Mutating a helical minibinder against a creatininase family protein

The binder covers a mixed surface on its target, a creatininase family protein from Pyrodictiaceae. Helices present tryptophan and methionine side chains among polar groups, and neighbouring loops carry both acidic and basic residues. All structures and binding effects described here are computed predictions, not laboratory measurements.

Target sequence: MPLQIACLQNCPGLLHPLDSIKRKWLLIPIGSFEDREDAPMALDTLIALEVCCRASTKCHAAILWPLGIGYSPKHRYSIELSPSTLRAAITSIVRSAREKIKVKVLLVDGHIGHKDIVWGVAEVEGASYVNVWELLMQEGYESWTKQVEFEKDFTTCLRDGNCDKIDPILDKLANNICNYIRRL

Starting binder, 94 residues: MSKKKIKKLEKKKKKAEKKFDKELEKHENSYKVYSASERAMFVLSSAKNKEQLEKYYEINKEEIKKHVKNKKLKKLLLKFLKADYEYQKALLES

Backbone model:
Amino acid sequence: MPLQIACLQNCPGLLHPLDSIKRKWLLIPIGSFEDREDAPMALDTLIALEVCCRASTKCHAAILWPLGIGYSPKHRYSIELSPSTLRAAITSIVRSAREKIKVKVLLVDGHIGHKDIVWGVAEVEGASYVNVWELLMQEGYESWTKQVEFEKDFTTCLRDGNCDKIDPILDKLANNICNYIRRL
Amino acid sequence: MSKKKIKKLEKKKKKAEKKFDKELEKHENSYKVYSASERAMFVLSSAKNKEQLEKYYEINKEEIKKHVKNKKLKKLLLKFLKADYEYQKALLES
Repeated sequence: MPLQIACLQNCPGLLHPLDSIKRKWLLIPIGSFEDREDAPMALDTLIALEVCCRASTKCHAAILWPLGIGYSPKHRYSIELSPSTLRAAITSIVRSAREKIKVKVLLVDGHIGHKDIVWGVAEVEGASYVNVWELLMQEGYESWTKQVEFEKDFTTCLRDGNCDKIDPILDKLANNICNYIRRL
Repeated sequence: MSKKKIKKLEKKKKKAEKKFDKELEKHENSYKVYSASERAMFVLSSAKNKEQLEKYYEINKEEIKKHVKNKKLKKLLLKFLKADYEYQKALLES
């Protein structure tokens, strides 16, 4: 059960580019590459990707390969983009998706540190935005210790294949995304 | 609430943040305290109304008191949290 490939196998827009043309929504996972205590540096990216994969199965959406480098100004150990470079990259990605592939875009942001940048691009470019951590707050993750607990539970699932604690909440997040895009 | 008061509160928040960040830089294994600060402030900024802001402030204040062990970092982080709370409260009232 430690294989992320099961997630990728259920992400037809990621594995089958022609399916993206037939789907009305493209989910774009966005994360970061920054230090963690005992978890992957790409954790935010992996969370956003997993939520997108579950949502794509539930509501027939395509997925772009994640943008796994974000803006991490206070992390001592990170690989990051400047705010202006991140803004320009997301702008170009959104425009290409809308103009060349002809899809509606939902930016799925797994990183709290650059919400203003990513949300700002969505507003200007006419894309939609959700932040995984704001969705988690709706599910009772309203304290920093509960959010850290979610990260630990996700990492346990990735590392050991013990997903009992994380599966129900990941499904709730995916349902929230699907309900959001159905209303649009 | 006047734009002048909001700017004053934002300046106090940024000053409290700088004091906390400066002390944090002295600590090699600071991830837990940094994560607490980043997440707590994100939670406060996500509040939609005064009732939610009060709830978020009280929850995260108690979590910091309970789980941040270094006394100087705890004191500075609680001051930063309070400054951010006052700023967010003013934004919601404007």

The binder's second helix runs from the target's loops around Arg36 and His75 across Ile112, Met137 and Trp144. Its third helix lies along the target's Glu142 to Thr145, and its first forms salt bridges with the target's Lys74. Each variant is made from, and compared with, the best design so far, called the incumbent. Mutations always refer to the binder.

Glu63Thr leaves predicted affinity about the same. The glutamate, in the third helix, rests against the target's Ser143, Trp144 and Thr145 and hydrogen bonds to Thr145. The shorter threonine keeps the Ser143 contact and bonds to Trp144 instead. One polar attachment apparently substitutes for another, and the starting design remains the incumbent.

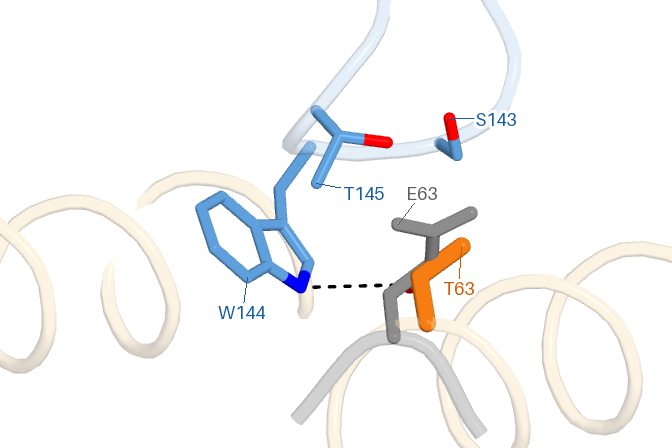
Glu63Thr beside the target's Ser143, Trp144 and Thr145, with the old side chain gray, the new one orange and target residues blue. Throughout, dashed lines are the polar contacts of just the one model drawn; the text follows the consensus of the predictions, so the two can differ.

His67Tyr makes no appreciable difference to predicted binding. One turn further along the helix, either ring lies against the target's Trp144 and Thr145, so the larger one finds no new partner. The binder's Glu63 gains hydrogen bonds nearby without evident benefit, and histidine stays.

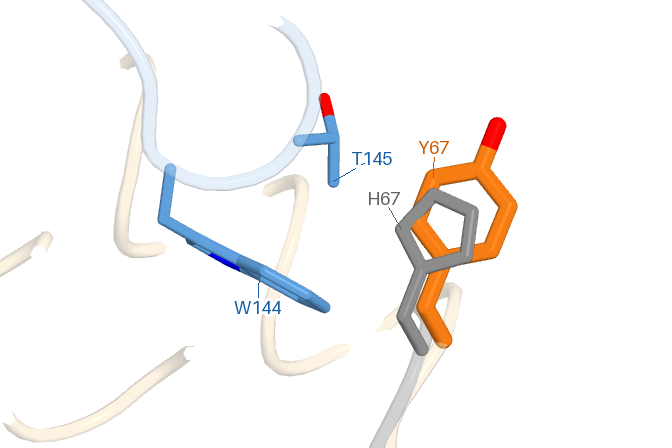
His67Tyr with the target's Trp144 and Thr145.

With Ser35Asp, predicted affinity increases. In the second helix, serine only grazes the target's Val148, and aspartate brushes Trp144 as well. The binder's Glu63 and His67 gain hydrogen bonds to the target's Thr145, while its Asn60 loses bonds to the target backbone. These exchanges do not clearly explain the gain, although models of later designs show the aspartate hydrogen bonding to Trp144, whose ring NH suits a carboxylate. This variant becomes the incumbent.

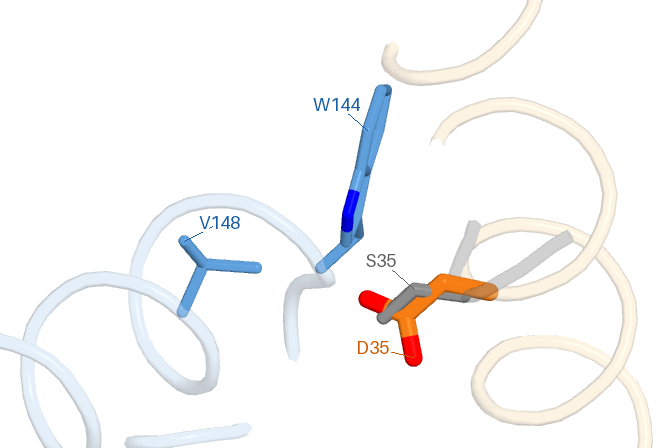
Ser35Asp with the target's Trp144 and Val148.

The double mutant Glu38Asp/Phe42Ala is predicted to bind worse. In the middle of the second helix, Phe42 fits among the target's Ile112, Lys115, Asn131, Trp133, Glu134 and Met137, of which alanine reaches only Ile112. The binder's Glu38 touches Ile112 and sits near the like charge of the target's Glu34, whereas aspartate makes no lasting contact. Losing the ring is a plausible cause, but the two effects cannot be separated. Neither mutation is kept.

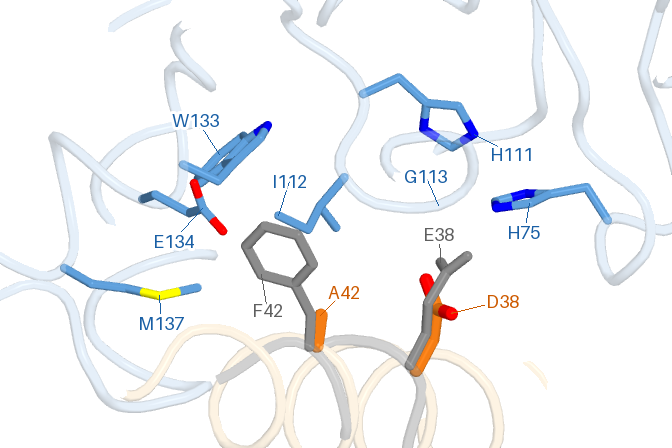
Glu38Asp/Phe42Ala with target residues including His75, Ile112, Trp133, Glu134 and Met137.

Ser46Arg brings a large decrease in predicted affinity. The serine, a turn beyond Phe42, hydrogen bonds to the target's Glu134 and touches Met137. Arginine forms a salt bridge with Glu134 and extends to Trp119 and Tyr129, but the binder shifts. Its Phe42, Tyr56 and Ile59 lose contact with the target's Trp133, Glu142 and Ser143, respectively. The long side chain seems to fit only by unseating its neighbours, so serine stays.

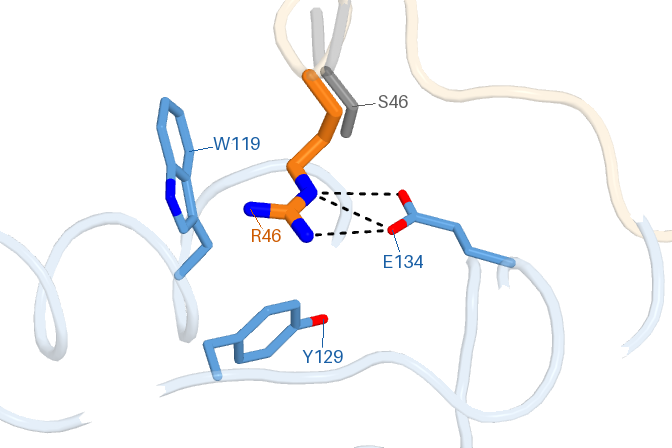
Ser46Arg with the target's Trp119, Tyr129 and Glu134, the old binder laid onto the new pose.

The Glu63Gly variant is predicted to bind much worse and is discarded. In the incumbent, the glutamate touches the target's Ser143 and hydrogen bonds to Thr145, including its backbone. Glycine makes only a faint contact with Trp144. Since threonine was tolerated, the likely need is for a side chain that can hydrogen bond here, whether charged or not. Glycine's flexibility may also weaken the helix.

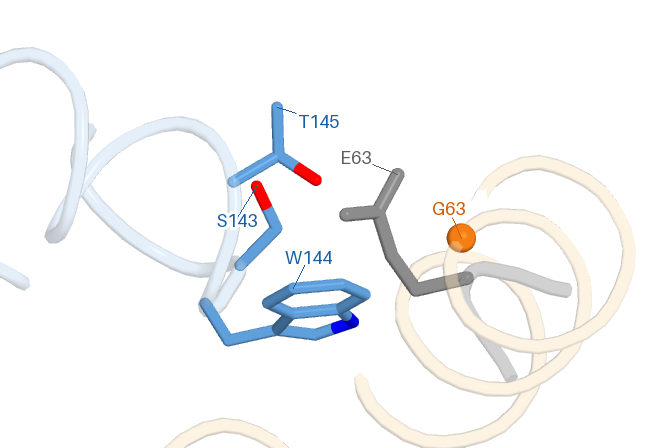
Glu63Gly with the target's Ser143, Trp144 and Thr145.

For Glu38Tyr/Glu63Arg, predicted affinity decreases sharply. The glutamates normally meet separate parts of the target, Glu38 at Ile112 and Glu63 at Ser143 and Thr145. The variant cannot be placed reliably on the target, so its contacts are unknown. Tyrosine adds bulk, and arginine replaces a hydrogen bond acceptor with a long, positive donor. Either or both could be responsible, and the incumbent stands.

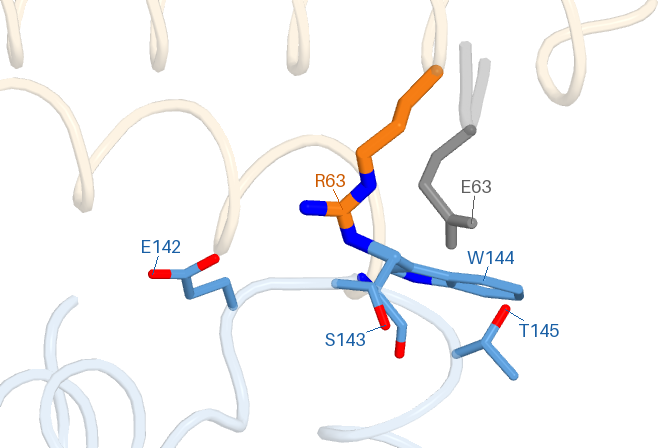
The Glu63Arg mutation of this pair, with the target's Glu142, Ser143, Trp144 and Thr145.

Phe42Trp lowers predicted affinity by a wide margin. Tryptophan hydrogen bonds to the backbone of the target's Ile112 and still touches Lys115, but it gives up phenylalanine's contacts with Asn131, Trp133, Glu134 and Met137. The binder's Ser46 also loses its bond to Glu134. The larger ring probably cannot settle into the same space, and so covers less of the target. Phenylalanine is retained.

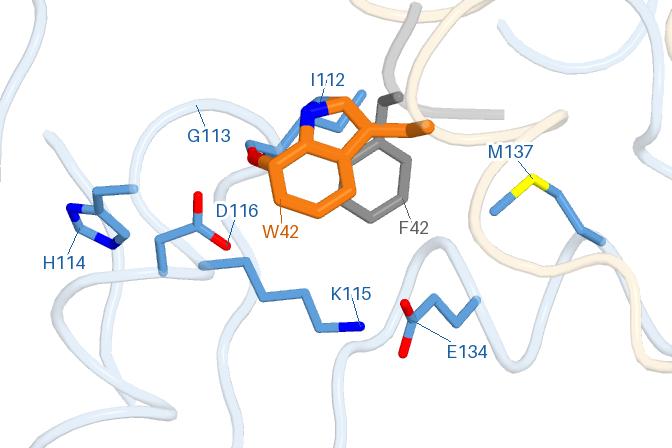
Phe42Trp with the target's Ile112 to Asp116, Glu134 and Met137.

Ala36Met is predicted to bind better. Both side chains meet the target's Trp144 from the second helix, but methionine offers more nonpolar surface to the indole ring. The binder's Lys32 also moves from the target's Glu37 onto Trp144. Fuller burial of that tryptophan is a reasonable explanation, and Met36 joins Asp35 in the new incumbent.

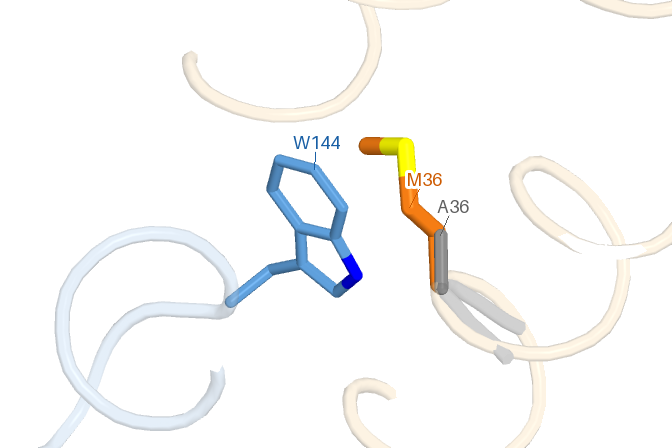
Ala36Met with the target's Trp144.

Predicted affinity decreases with Asp35Tyr. In the incumbent, the aspartate hydrogen bonds to the target's Trp144. Tyrosine instead leans against His75 and Trp144 and bonds to the backbone of the target's own Asp35, while the binder's Lys32 leaves Trp144. Together with the serine result, this suggests that a compact carboxylate suits the position better than a hydroxyl on either a small or a large side chain. The binder keeps its aspartate.

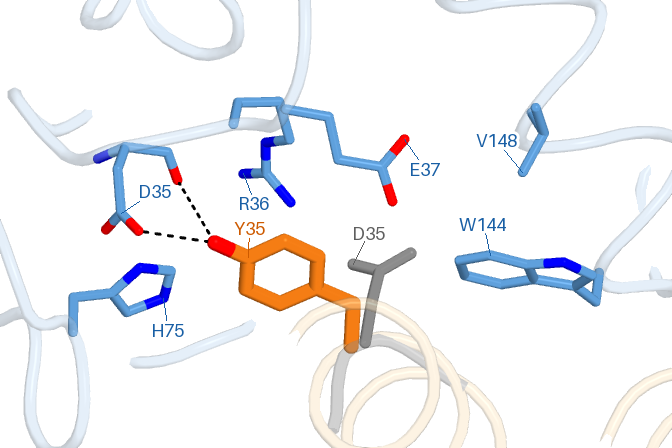
Asp35Tyr with the target's Asp35, Arg36, Glu37, His75, Trp144 and Val148.

Lys32Met is essentially neutral for predicted binding and is not adopted. Near the start of the second helix, both residues lie against the target's Trp144. The hydrocarbon stem of lysine presumably already supplies what methionine offers, and its charge seems to matter little.

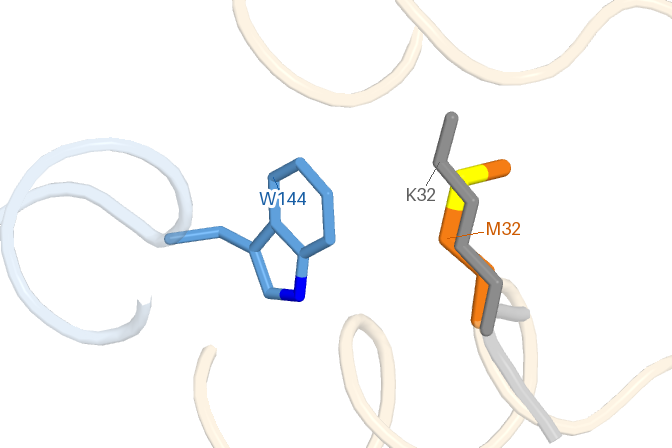
Lys32Met with the target's Trp144.

With Ser30Tyr, predicted affinity hardly moves. Serine, early in the second helix, has no consistent partner on the target. Tyrosine reaches the target's Arg76, lying against it and hydrogen bonding to its backbone. At this edge of the interface, the new contacts may only repay the cost of displacing water. The incumbent is unchanged.

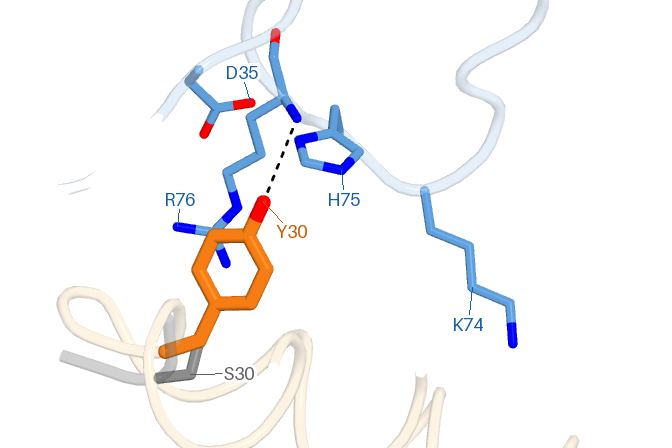
Ser30Tyr with the target's Asp35, Lys74, His75 and Arg76.

Tyr34Leu/Met36Val increases predicted affinity. Both second-helix positions keep their partners, with leucine against the target's Lys74 and His75 and valine against Trp144. The binder's Asp21, Glu28 and Tyr31 gain contacts with the target's Lys74, Arg76 and Asp35, respectively, that of Glu28 being a backbone hydrogen bond. The smaller nonpolar side chains may let this end of the binder settle closer, although neither mutation can be credited alone. Both pass into the new incumbent.

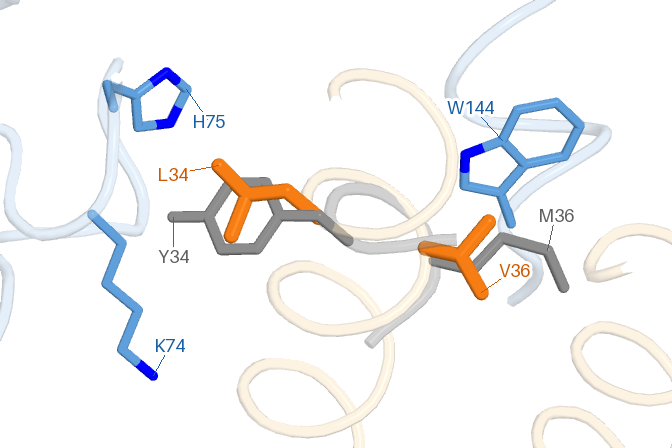
Tyr34Leu/Met36Val with the target's Lys74, His75 and Trp144.

Glu38Arg is predicted to bind about as well as the incumbent. The glutamate hydrogen bonds to the target's His75 but lies near the negative Glu34. Arginine keeps a bond to His75, touches Ile112 and forms a salt bridge with Glu34, yet it approaches the target's positive Arg36. With both charges nearby, the reversal seems to trade one repulsion for another. Glutamate remains.

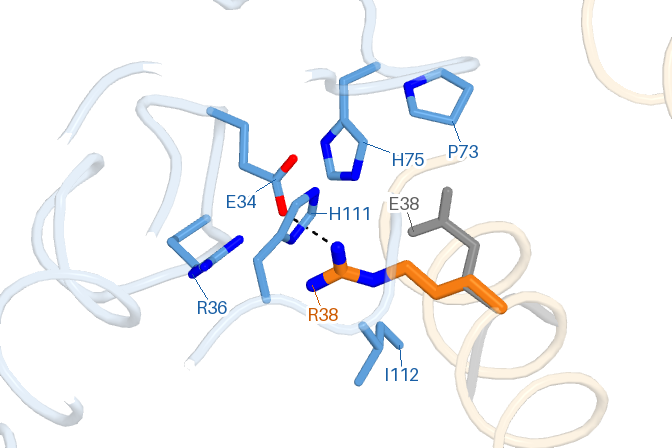
Glu38Arg with target residues including Glu34, Arg36, His75 and Ile112.

The Val43Tyr variant is predicted to bind worse. Valine, in the second helix, makes a simple nonpolar contact with the target's Met137. Tyrosine keeps it, extends to Ser143 and Gln147, and hydrogen bonds to the backbone of the former and to the latter. However, the binder's Arg39 no longer rests against Gln147. The ring may be crowding a site that is already well served, and it is not kept.

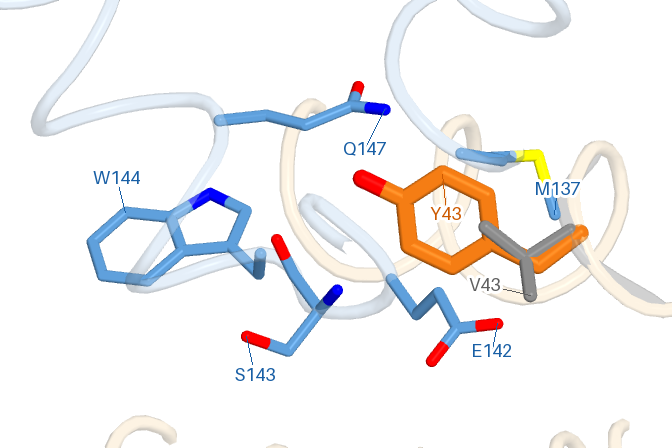
Val43Tyr with the target's Met137, Glu142, Ser143, Trp144 and Gln147.

The best design overall is therefore the Tyr34Leu/Met36Val variant, which differs from the start by Tyr34Leu/Ser35Asp/Ala36Val. It is predicted to bind far better than the starting binder, and its interface is modelled with confidence.

Final binder: MSKKKIKKLEKKKKKAEKKFDKELEKHENSYKVLDVSERAMFVLSSAKNKEQLEKYYEINKEEIKKHVKNKKLKKLLLKFLKADYEYQKALLES

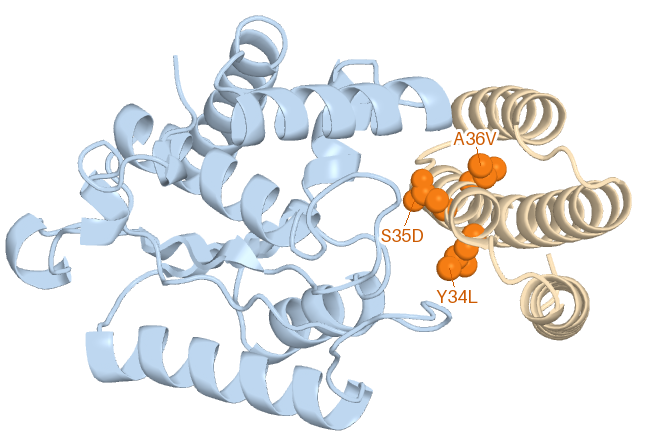
The whole final complex, with the target pale blue, the binder pale orange and side chains that differ from the start as orange spheres.

The predictions favor a binder that surrounds the target's Trp144, with aspartate at binder position 35 to hydrogen bond to it and a nonpolar side chain larger than alanine at 36. Valine serves there when paired with leucine at 34, which faces the target's Lys74 and His75. They also favor phenylalanine at 42, between the target's Ile112 and Trp133, flanked by compact residues: valine at 43 against Met137 and serine at 46 against Glu134. Position 63 appears to need a polar side chain, such as glutamate or threonine, that bonds to the target's Trp144 or Thr145.

Salt bridges from the binder's Glu17 and Asp21 to the target's Lys74, from Arg39 to Glu151 and from Lys55 to Glu142 appear in both the starting and final models, though these residues were never varied. Binder positions 30, 32, 38 and 67 each tolerate a single substitution without predicted gain. The changes to avoid are glycine at 63 and bulky replacements at 35, 42, 43 or 46, along with the pairs Glu38Asp/Phe42Ala and Glu38Tyr/Glu63Arg. On this surface, the predictions do not reward a new hydrogen bond or salt bridge that disturbs the existing fit.